# Side chains at a nanobody's interface with RSPRY1

The target is human RING finger and SPRY domain-containing protein 1 (RSPRY1).

Target sequence: LFLKEGRQLTYEKVNLSSIRAMLNSNDVSEYLKISPHGLEARCDASSFESVRCTFCVDAGVWYYEVTVVTSGVMQIGWATRDSKFLNHEGYGIGDDEYSCAYDGCRQLIWYNARSKPHIHPCWKEGDTVGFLLDLNEKQMIFFLNGNQLPPEKQVFSSTVSGFFAAASFMSYQQCEFNFGAKPF

Starting nanobody, numbered sequentially rather than by an antibody scheme: QVQLQESGGGLVQPGSSLRLSCAASGFTFSSYSMHWVRQAPGKGPEWVSSISDSGDSTNYATSVKGRFSISRDNPSKTLYLQMNSLRPEDSAVYYCARTEHKISASYAFDYRGQGTQVTVSS

Folding the sequences together gives this model.
Amino acid sequence: LFLKEGRQLTYEKVNLSSIRAMLNSNDVSEYLKISPHGLEARCDASSFESVRCTFCVDAGVWYYEVTVVTSGVMQIGWATRDSKFLNHEGYGIGDDEYSCAYDGCRQLIWYNARSKPHIHPCWKEGDTVGFLLDLNEKQMIFFLNGNQLPPEKQVFSSTVSGFFAAASFMSYQQCEFNFGAKPF
Amino acid sequence: QVQLQESGGGLVQPGSSLRLSCAASGFTFSSYSMHWVRQAPGKGPEWVSSISDSGDSTNYATSVKGRFSISRDNPSKTLYLQMNSLRPEDSAVYYCARTEHKISASYAFDYRGQGTQVTVSS
């Protein structure tokens, strides 16, 4: 639980034992490596590799976290089913109107292949990045070690379907997802 | 127009040090985060290090952390990479880059010069 604008914000907890929230090895670009548990991904290819999780959300308030394993370029956030993985062209999550991503290496928020700077410091190995999707207020909120950024809203103007947690990885980048199996 | 010119590479033995420089012109250097990216023959580009516009925040790839140090001098519009304890696997062409803000593929780094060759061999 956390507070925003003087109100306590809540998020829905999903019983992960019954839903198997994980990265989707059937919804992934060609060269991304996914761990056997489905919670960790790594790119060792020269292309910009992407993945969506197994769980699509279309109502309520949802939250997941990522542990930064390598501190290089990754674009992590939320994407609908309409977002395309154009991995050989260098397009990833945040590079179309159906996705929005946080980049902690370059200190950018990506939407529709355009970026804007954010005020968080560069992420470091071991940092926890939080990803809140509020479908009631139609906003996305990104956190670095519990410190939030202003809400992002632009992606909702073009989307009519639910969102997946999603990420894209530059060569040699790796992170670990927590969809709620571990305490936040 | 944006120009980035890398220098300071060379052929060195393992364990040696080198300092790379990148001279920038054609843009407001102090307004951009800057990056070093390297590319060995037959491999994709590998991000090496980043530094914030003010220089207050730095970040490094795991393979170079503790050995490389990025810095910048905003008045002289120059980016540096101090490379210590060089290893054969550090051999590559090193490029400096700034973050692209235009509509384009986000993986693409904003224009690099010709790069500077670093070769570490016994």

All structures and binding effects here are computed, not measured, and may be mistaken.

## Along the CDR3 loop

The first variant changes binder Lys102, which grazes target Ala113, to Met. Binding probably deteriorates relative to the starting design, our initial reference. The model finds no reliable pose, so contacts cannot explain the drop.

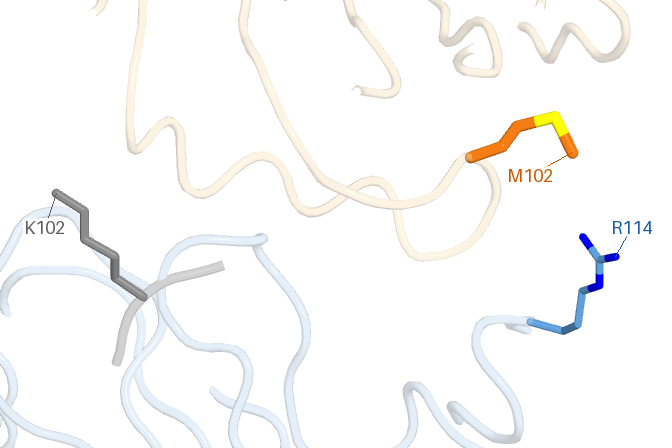
Lys102 to Met near target Arg114, with the old side chain overlaid in gray, the new one in orange and the target in blue. Dashes in these pictures mark polar contacts in a single prediction; the text follows the consensus of the predictions, so the two can differ.

Next, the same lightly engaged Lys102 goes to Ile. Following this substitution, predicted binding is enhanced, and the variant becomes the reference. Ile102 has no steady partner in this model, leaving the cause unclear. Elsewhere, binder Ser57 gains a hydrogen bond to target Lys124, while binder Thr62 loses one to Glu125.

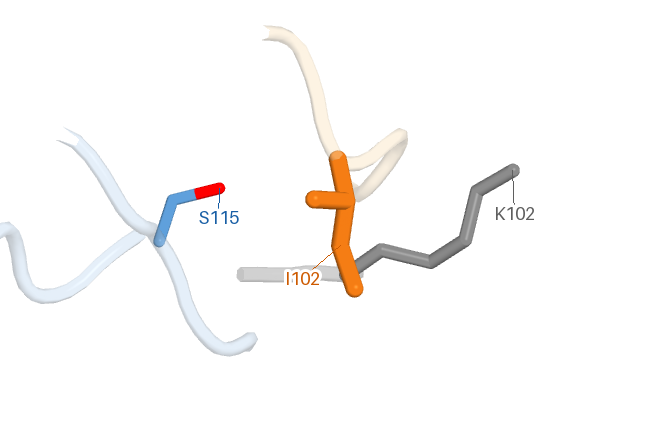
Lys102 to Ile, with target Ser115.

Binder Ile103 brushes target Arg106, Trp110 and Ala113. In the Ile103 to Arg variant, predicted recognition is far poorer, and no convincing pose emerges. A positive charge near target Arg106 may be unwelcome.

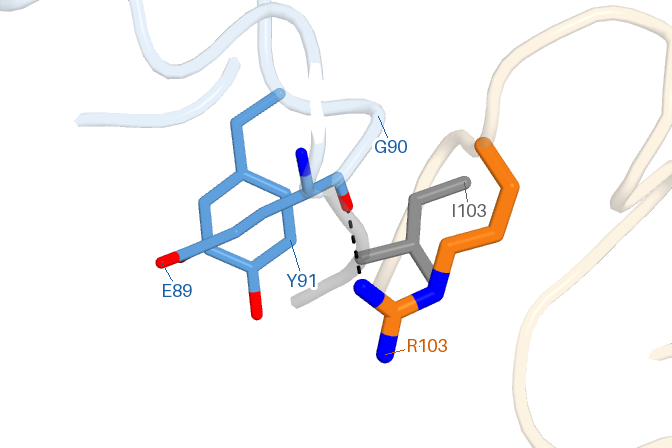
Ile103 to Arg, with target Glu89, Gly90 and Tyr91.

Ala108 to Trp enlarges a binder residue whose backbone hydrogen-bonds to target Arg106. The computed verdict is a roughly equivalent binder, so Ala stays. Trp keeps that bond and lies against target Ser47, Phe48, Val73 and Met170. The pose shifts, adding framework contacts but breaking hydrogen bonds to target Gln107 and Lys124, so gains and losses may cancel.

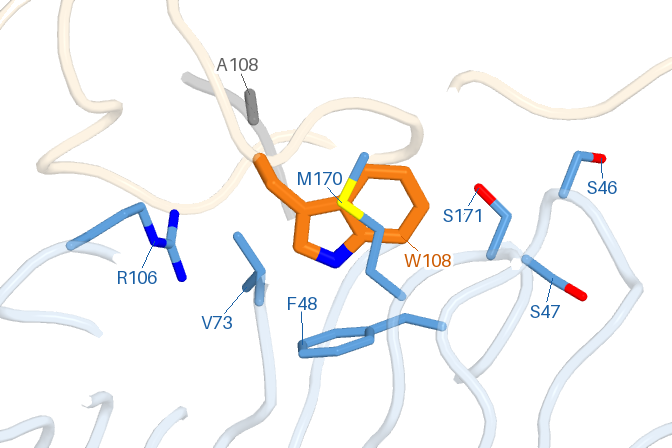
Ala108 to Trp, with target Ser47, Phe48, Val73, Arg106 and Met170.

Binder Glu100 rests on target Pro117. Swap Glu100 to Met and the nanobody ends up a much weaker predicted binder. With no dependable pose, it is unclear whether the lost charge is responsible.

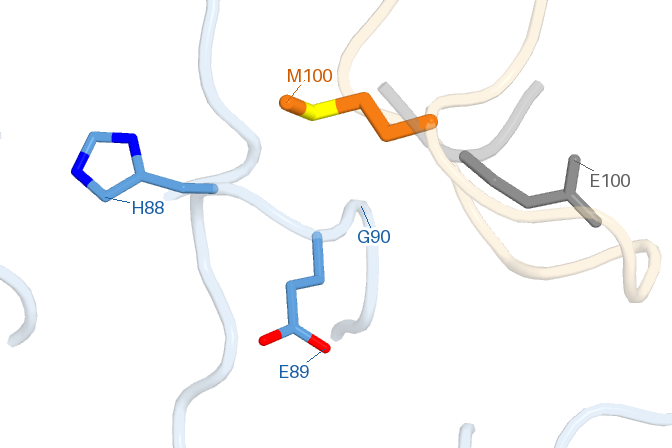
Glu100 to Met, with target His88, Glu89 and Gly90.

Binder Ser106 hydrogen-bonds to target Gln75 and Asp95, touches Trp110, and bonds to Arg106 through its backbone. Once Ser106 is changed to Tyr, the modelled interaction is severely undermined. No trustworthy pose remains. Both residues carry a hydroxyl, but tyrosine holds it beyond a bulky ring, probably too far out for serine's partners.

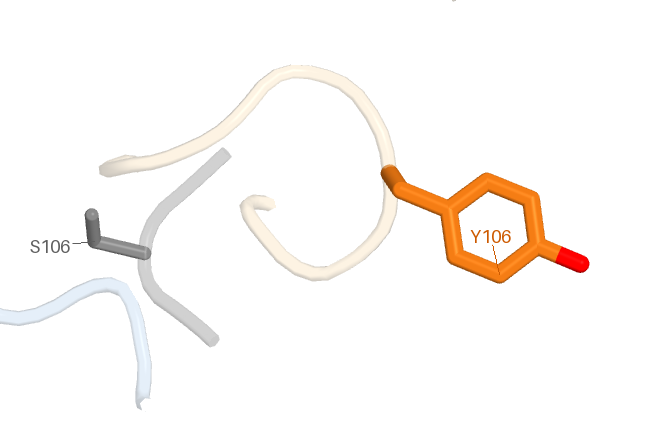
Ser106 to Tyr, with no target residue near enough to draw.

His101 to Tyr replaces a binder residue that only just reaches target Ser115. For this variant, binding probably deteriorates. Tyr meets target Pro117 and other contacts appear, but binder Ser57 loses its bond to Lys124 and binder Thr99 leaves Arg106. Those losses may outweigh the gains.

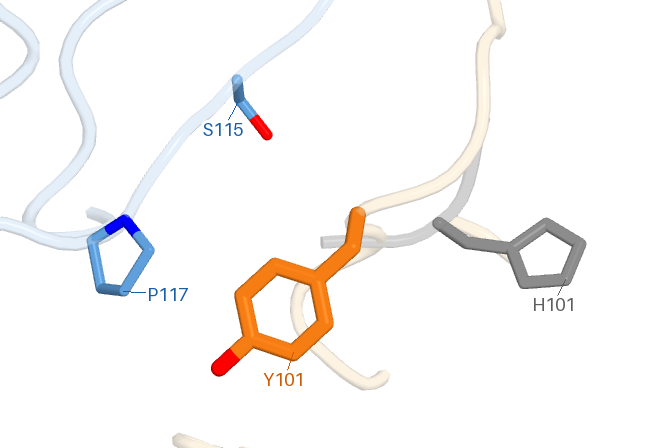
His101 to Tyr, with target Ser115 and Pro117.

## CDR1 and the base of CDR3

In CDR1, binder Ser33 hydrogen-bonds to target Gln107. Following Ser33 to Thr, predicted binding is greatly enhanced, making this the new reference. Thr keeps the bond and also packs against target Cys122. Its extra methyl group likely adds a nonpolar contact without sacrificing the hydroxyl.

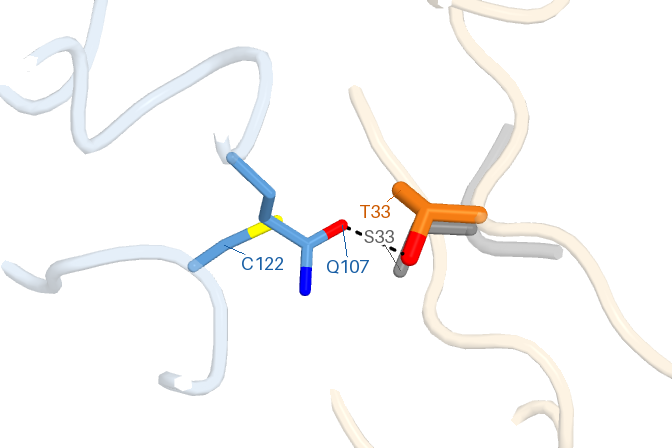
Ser33 to Thr, with target Gln107 and Cys122.

Binder Thr99 sits against target Arg106 and Leu108. In the Thr99 to Val variant, predicted recognition is better, and Val is carried forward. It keeps both partners, while binder Ala105 picks up contact with target Gly90. Val has nearly threonine's shape with a methyl in place of the hydroxyl, which plausibly suits leucine and the hydrocarbon stem of arginine.

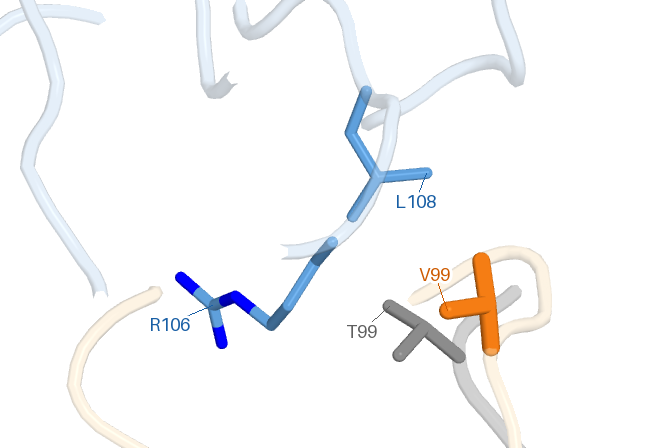
Thr99 to Val, with target Arg106 and Leu108.

Val99 to Tyr and Ile102 to Trp come together. In the reference, Val99 touches target Arg106 and Leu108, while Ile102 now touches Trp110 and makes backbone hydrogen bonds to Ser115. The computed verdict is a badly impaired binder. It cannot be placed confidently on the target. Crowding by the large rings is plausible, but neither substitution can be blamed alone.

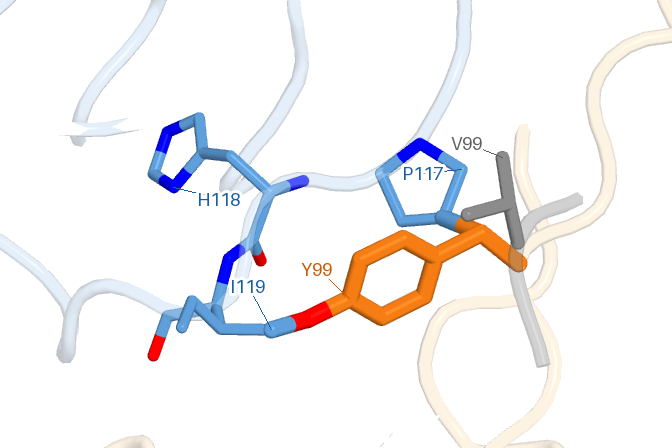
Val99 to Tyr, with target Pro117, His118 and Ile119.

## CDR2 and the middle of CDR3

Binder Ser57, in CDR2, hydrogen-bonds to target Lys124, and binder Ala105 lies against Gly90 and Tyr91. Swap Ser57 to Tyr and Ala105 to Ser, and the result is a far weaker predicted binder. Tyr57 merely skims Lys124, while Ser105 stays on Tyr91 and bonds to the Gly90 backbone. Binder His101 and Ile102 lose bonds to the target's Ser115 backbone, and Ile102 leaves Trp110. These losses may explain the drop, though the substitutions' effects cannot be separated.

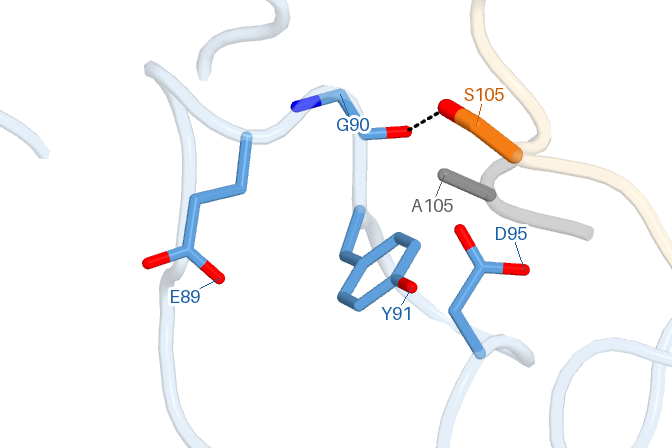
Ala105 to Ser, with target Glu89, Gly90, Tyr91 and Asp95.

Another variant pairs Ala105 to Ser, again at target Gly90 and Tyr91, with His101 to Thr. The reference's His101 bonds to the target's Ser115 backbone and touches Lys116 and Pro117. Once both substitutions are made, the modelled interaction is undermined. Ser105 again bonds to Gly90, and Thr101 reaches Ser115 through its own backbone but lacks histidine's packing. Contacts reshuffle, with binder Ile102 again losing Trp110 and its backbone pairing with Ser115. That repetition hints that Ser105 disturbs the loop, although it is never tested alone.

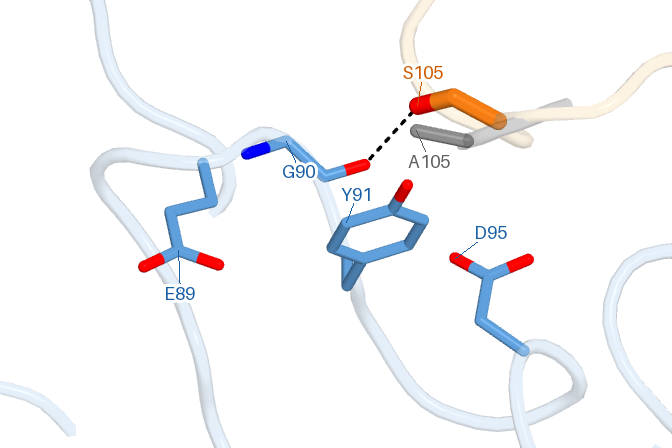
Ala105 to Ser in this pairing, with target Glu89, Gly90, Tyr91 and Asp95.

Ser104 to Gly and Ala105 to Pro alter adjacent binder residues. The first pairs backbone to backbone with target Ala113, and the second rests on Gly90 and Tyr91. For this variant, binding probably improves, and both substitutions join the reference.

Both positions keep their partners. Binder Ile102 gains packing against target Arg106 and Leu108, and binder Thr33 regains Cys122, though binder Tyr107 loses Ser46 and Ser171. Glycine permits unusual backbone angles and proline restricts motion, so together they may favor a turn that fits this surface.

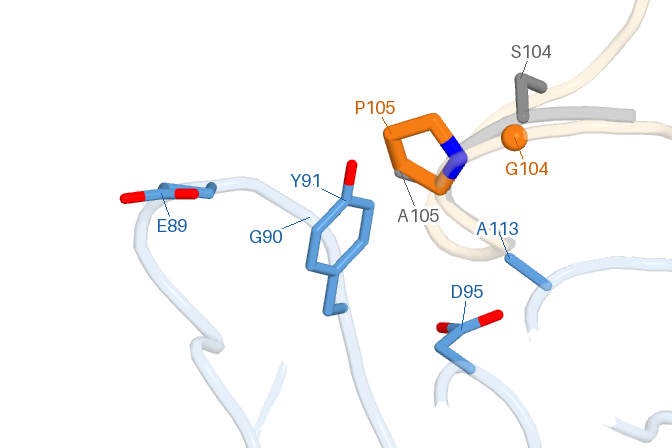
Ser104 to Gly and Ala105 to Pro, with target Gly90, Tyr91 and Ala113.

Binder Ile102 now touches target Arg106, Leu108 and Trp110, with backbone bonds to Ser115. Following Ile102 to His, predicted binding is essentially unaltered, and Ile stays. His keeps only Trp110 and the backbone bonds, and binder His101 slips off target Pro117. The retained contacts may be the important ones, though that does not explain why Met fares poorly here.

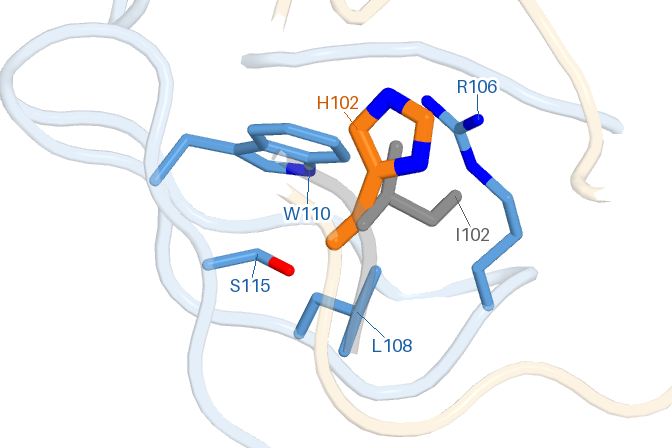
Ile102 to His, with target Arg106, Leu108, Trp110 and Ser115.

Binder Tyr107 nestles against target Ser47, Phe48, Gly90 and Met170, hydrogen-bonding to the backbones of Ser47 and Gly90. In the Tyr107 to Leu variant, predicted recognition is poorer. Leu keeps those neighbors but loses the Ser47 bond, and binder Ile102 and Phe109 shed some packing. Tyrosine's ring and hydroxyl seem to offer more than hydrophobicity alone.

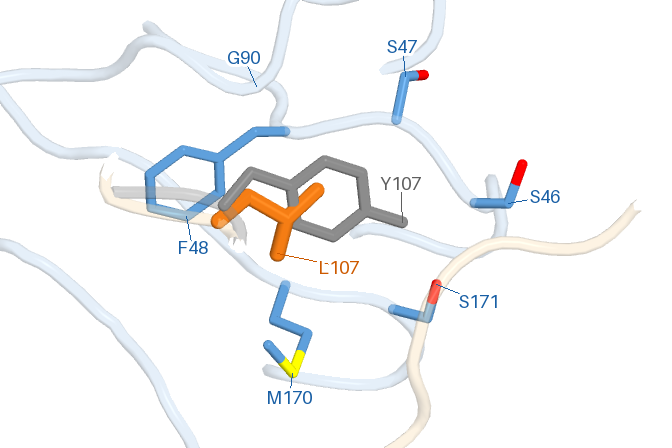
Tyr107 to Leu, with target Ser47, Phe48, Gly90 and Met170.

## The whole interface

The best design combines Ser33 to Thr, Thr99 to Val, Lys102 to Ile, Ser104 to Gly and Ala105 to Pro. It has a confidently modelled interface and is predicted to bind far better than the start.

Its sequence: QVQLQESGGGLVQPGSSLRLSCAASGFTFSSYTMHWVRQAPGKGPEWVSSISDSGDSTNYATSVKGRFSISRDNPSKTLYLQMNSLRPEDSAVYYCARVEHIIGPSYAFDYRGQGTQVTVSS

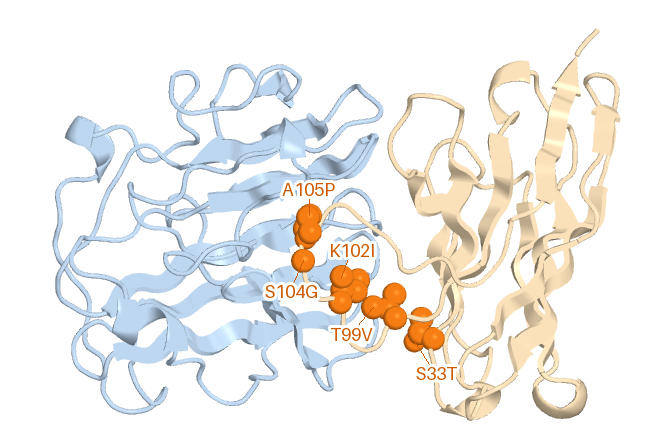
The final complex, with the target in pale blue, the binder in pale orange and the substituted side chains as orange spheres.

The predictions favor a CDR3 that combines backbone hydrogen bonds with closely fitted side chains. Around target Arg106, Leu108 and Trp110, that means a compact, nonpolar Val at binder position 99 and Ile or His at 102, its backbone paired with target Ser115. Further along the binder, they favor Gly104 with Pro105, a small polar Ser106 for target Gln75 and Asp95, and an aromatic Tyr107 beside target Ser47 and Phe48.

Outside CDR3, they favor Thr33 on the binder, offering both a hydrogen bond to target Gln107 and packing against Cys122. CDR2's bonds to target Lys124 also appear worth preserving.

The models argue against Arg at binder position 103, Met at 100 or 102, Tyr at 101 or 106, Leu at 107, and large rings at 99 and 102 together. Both pairings containing Ser105 also fare worse. On this surface, a new contact seems most useful when the surrounding network survives it.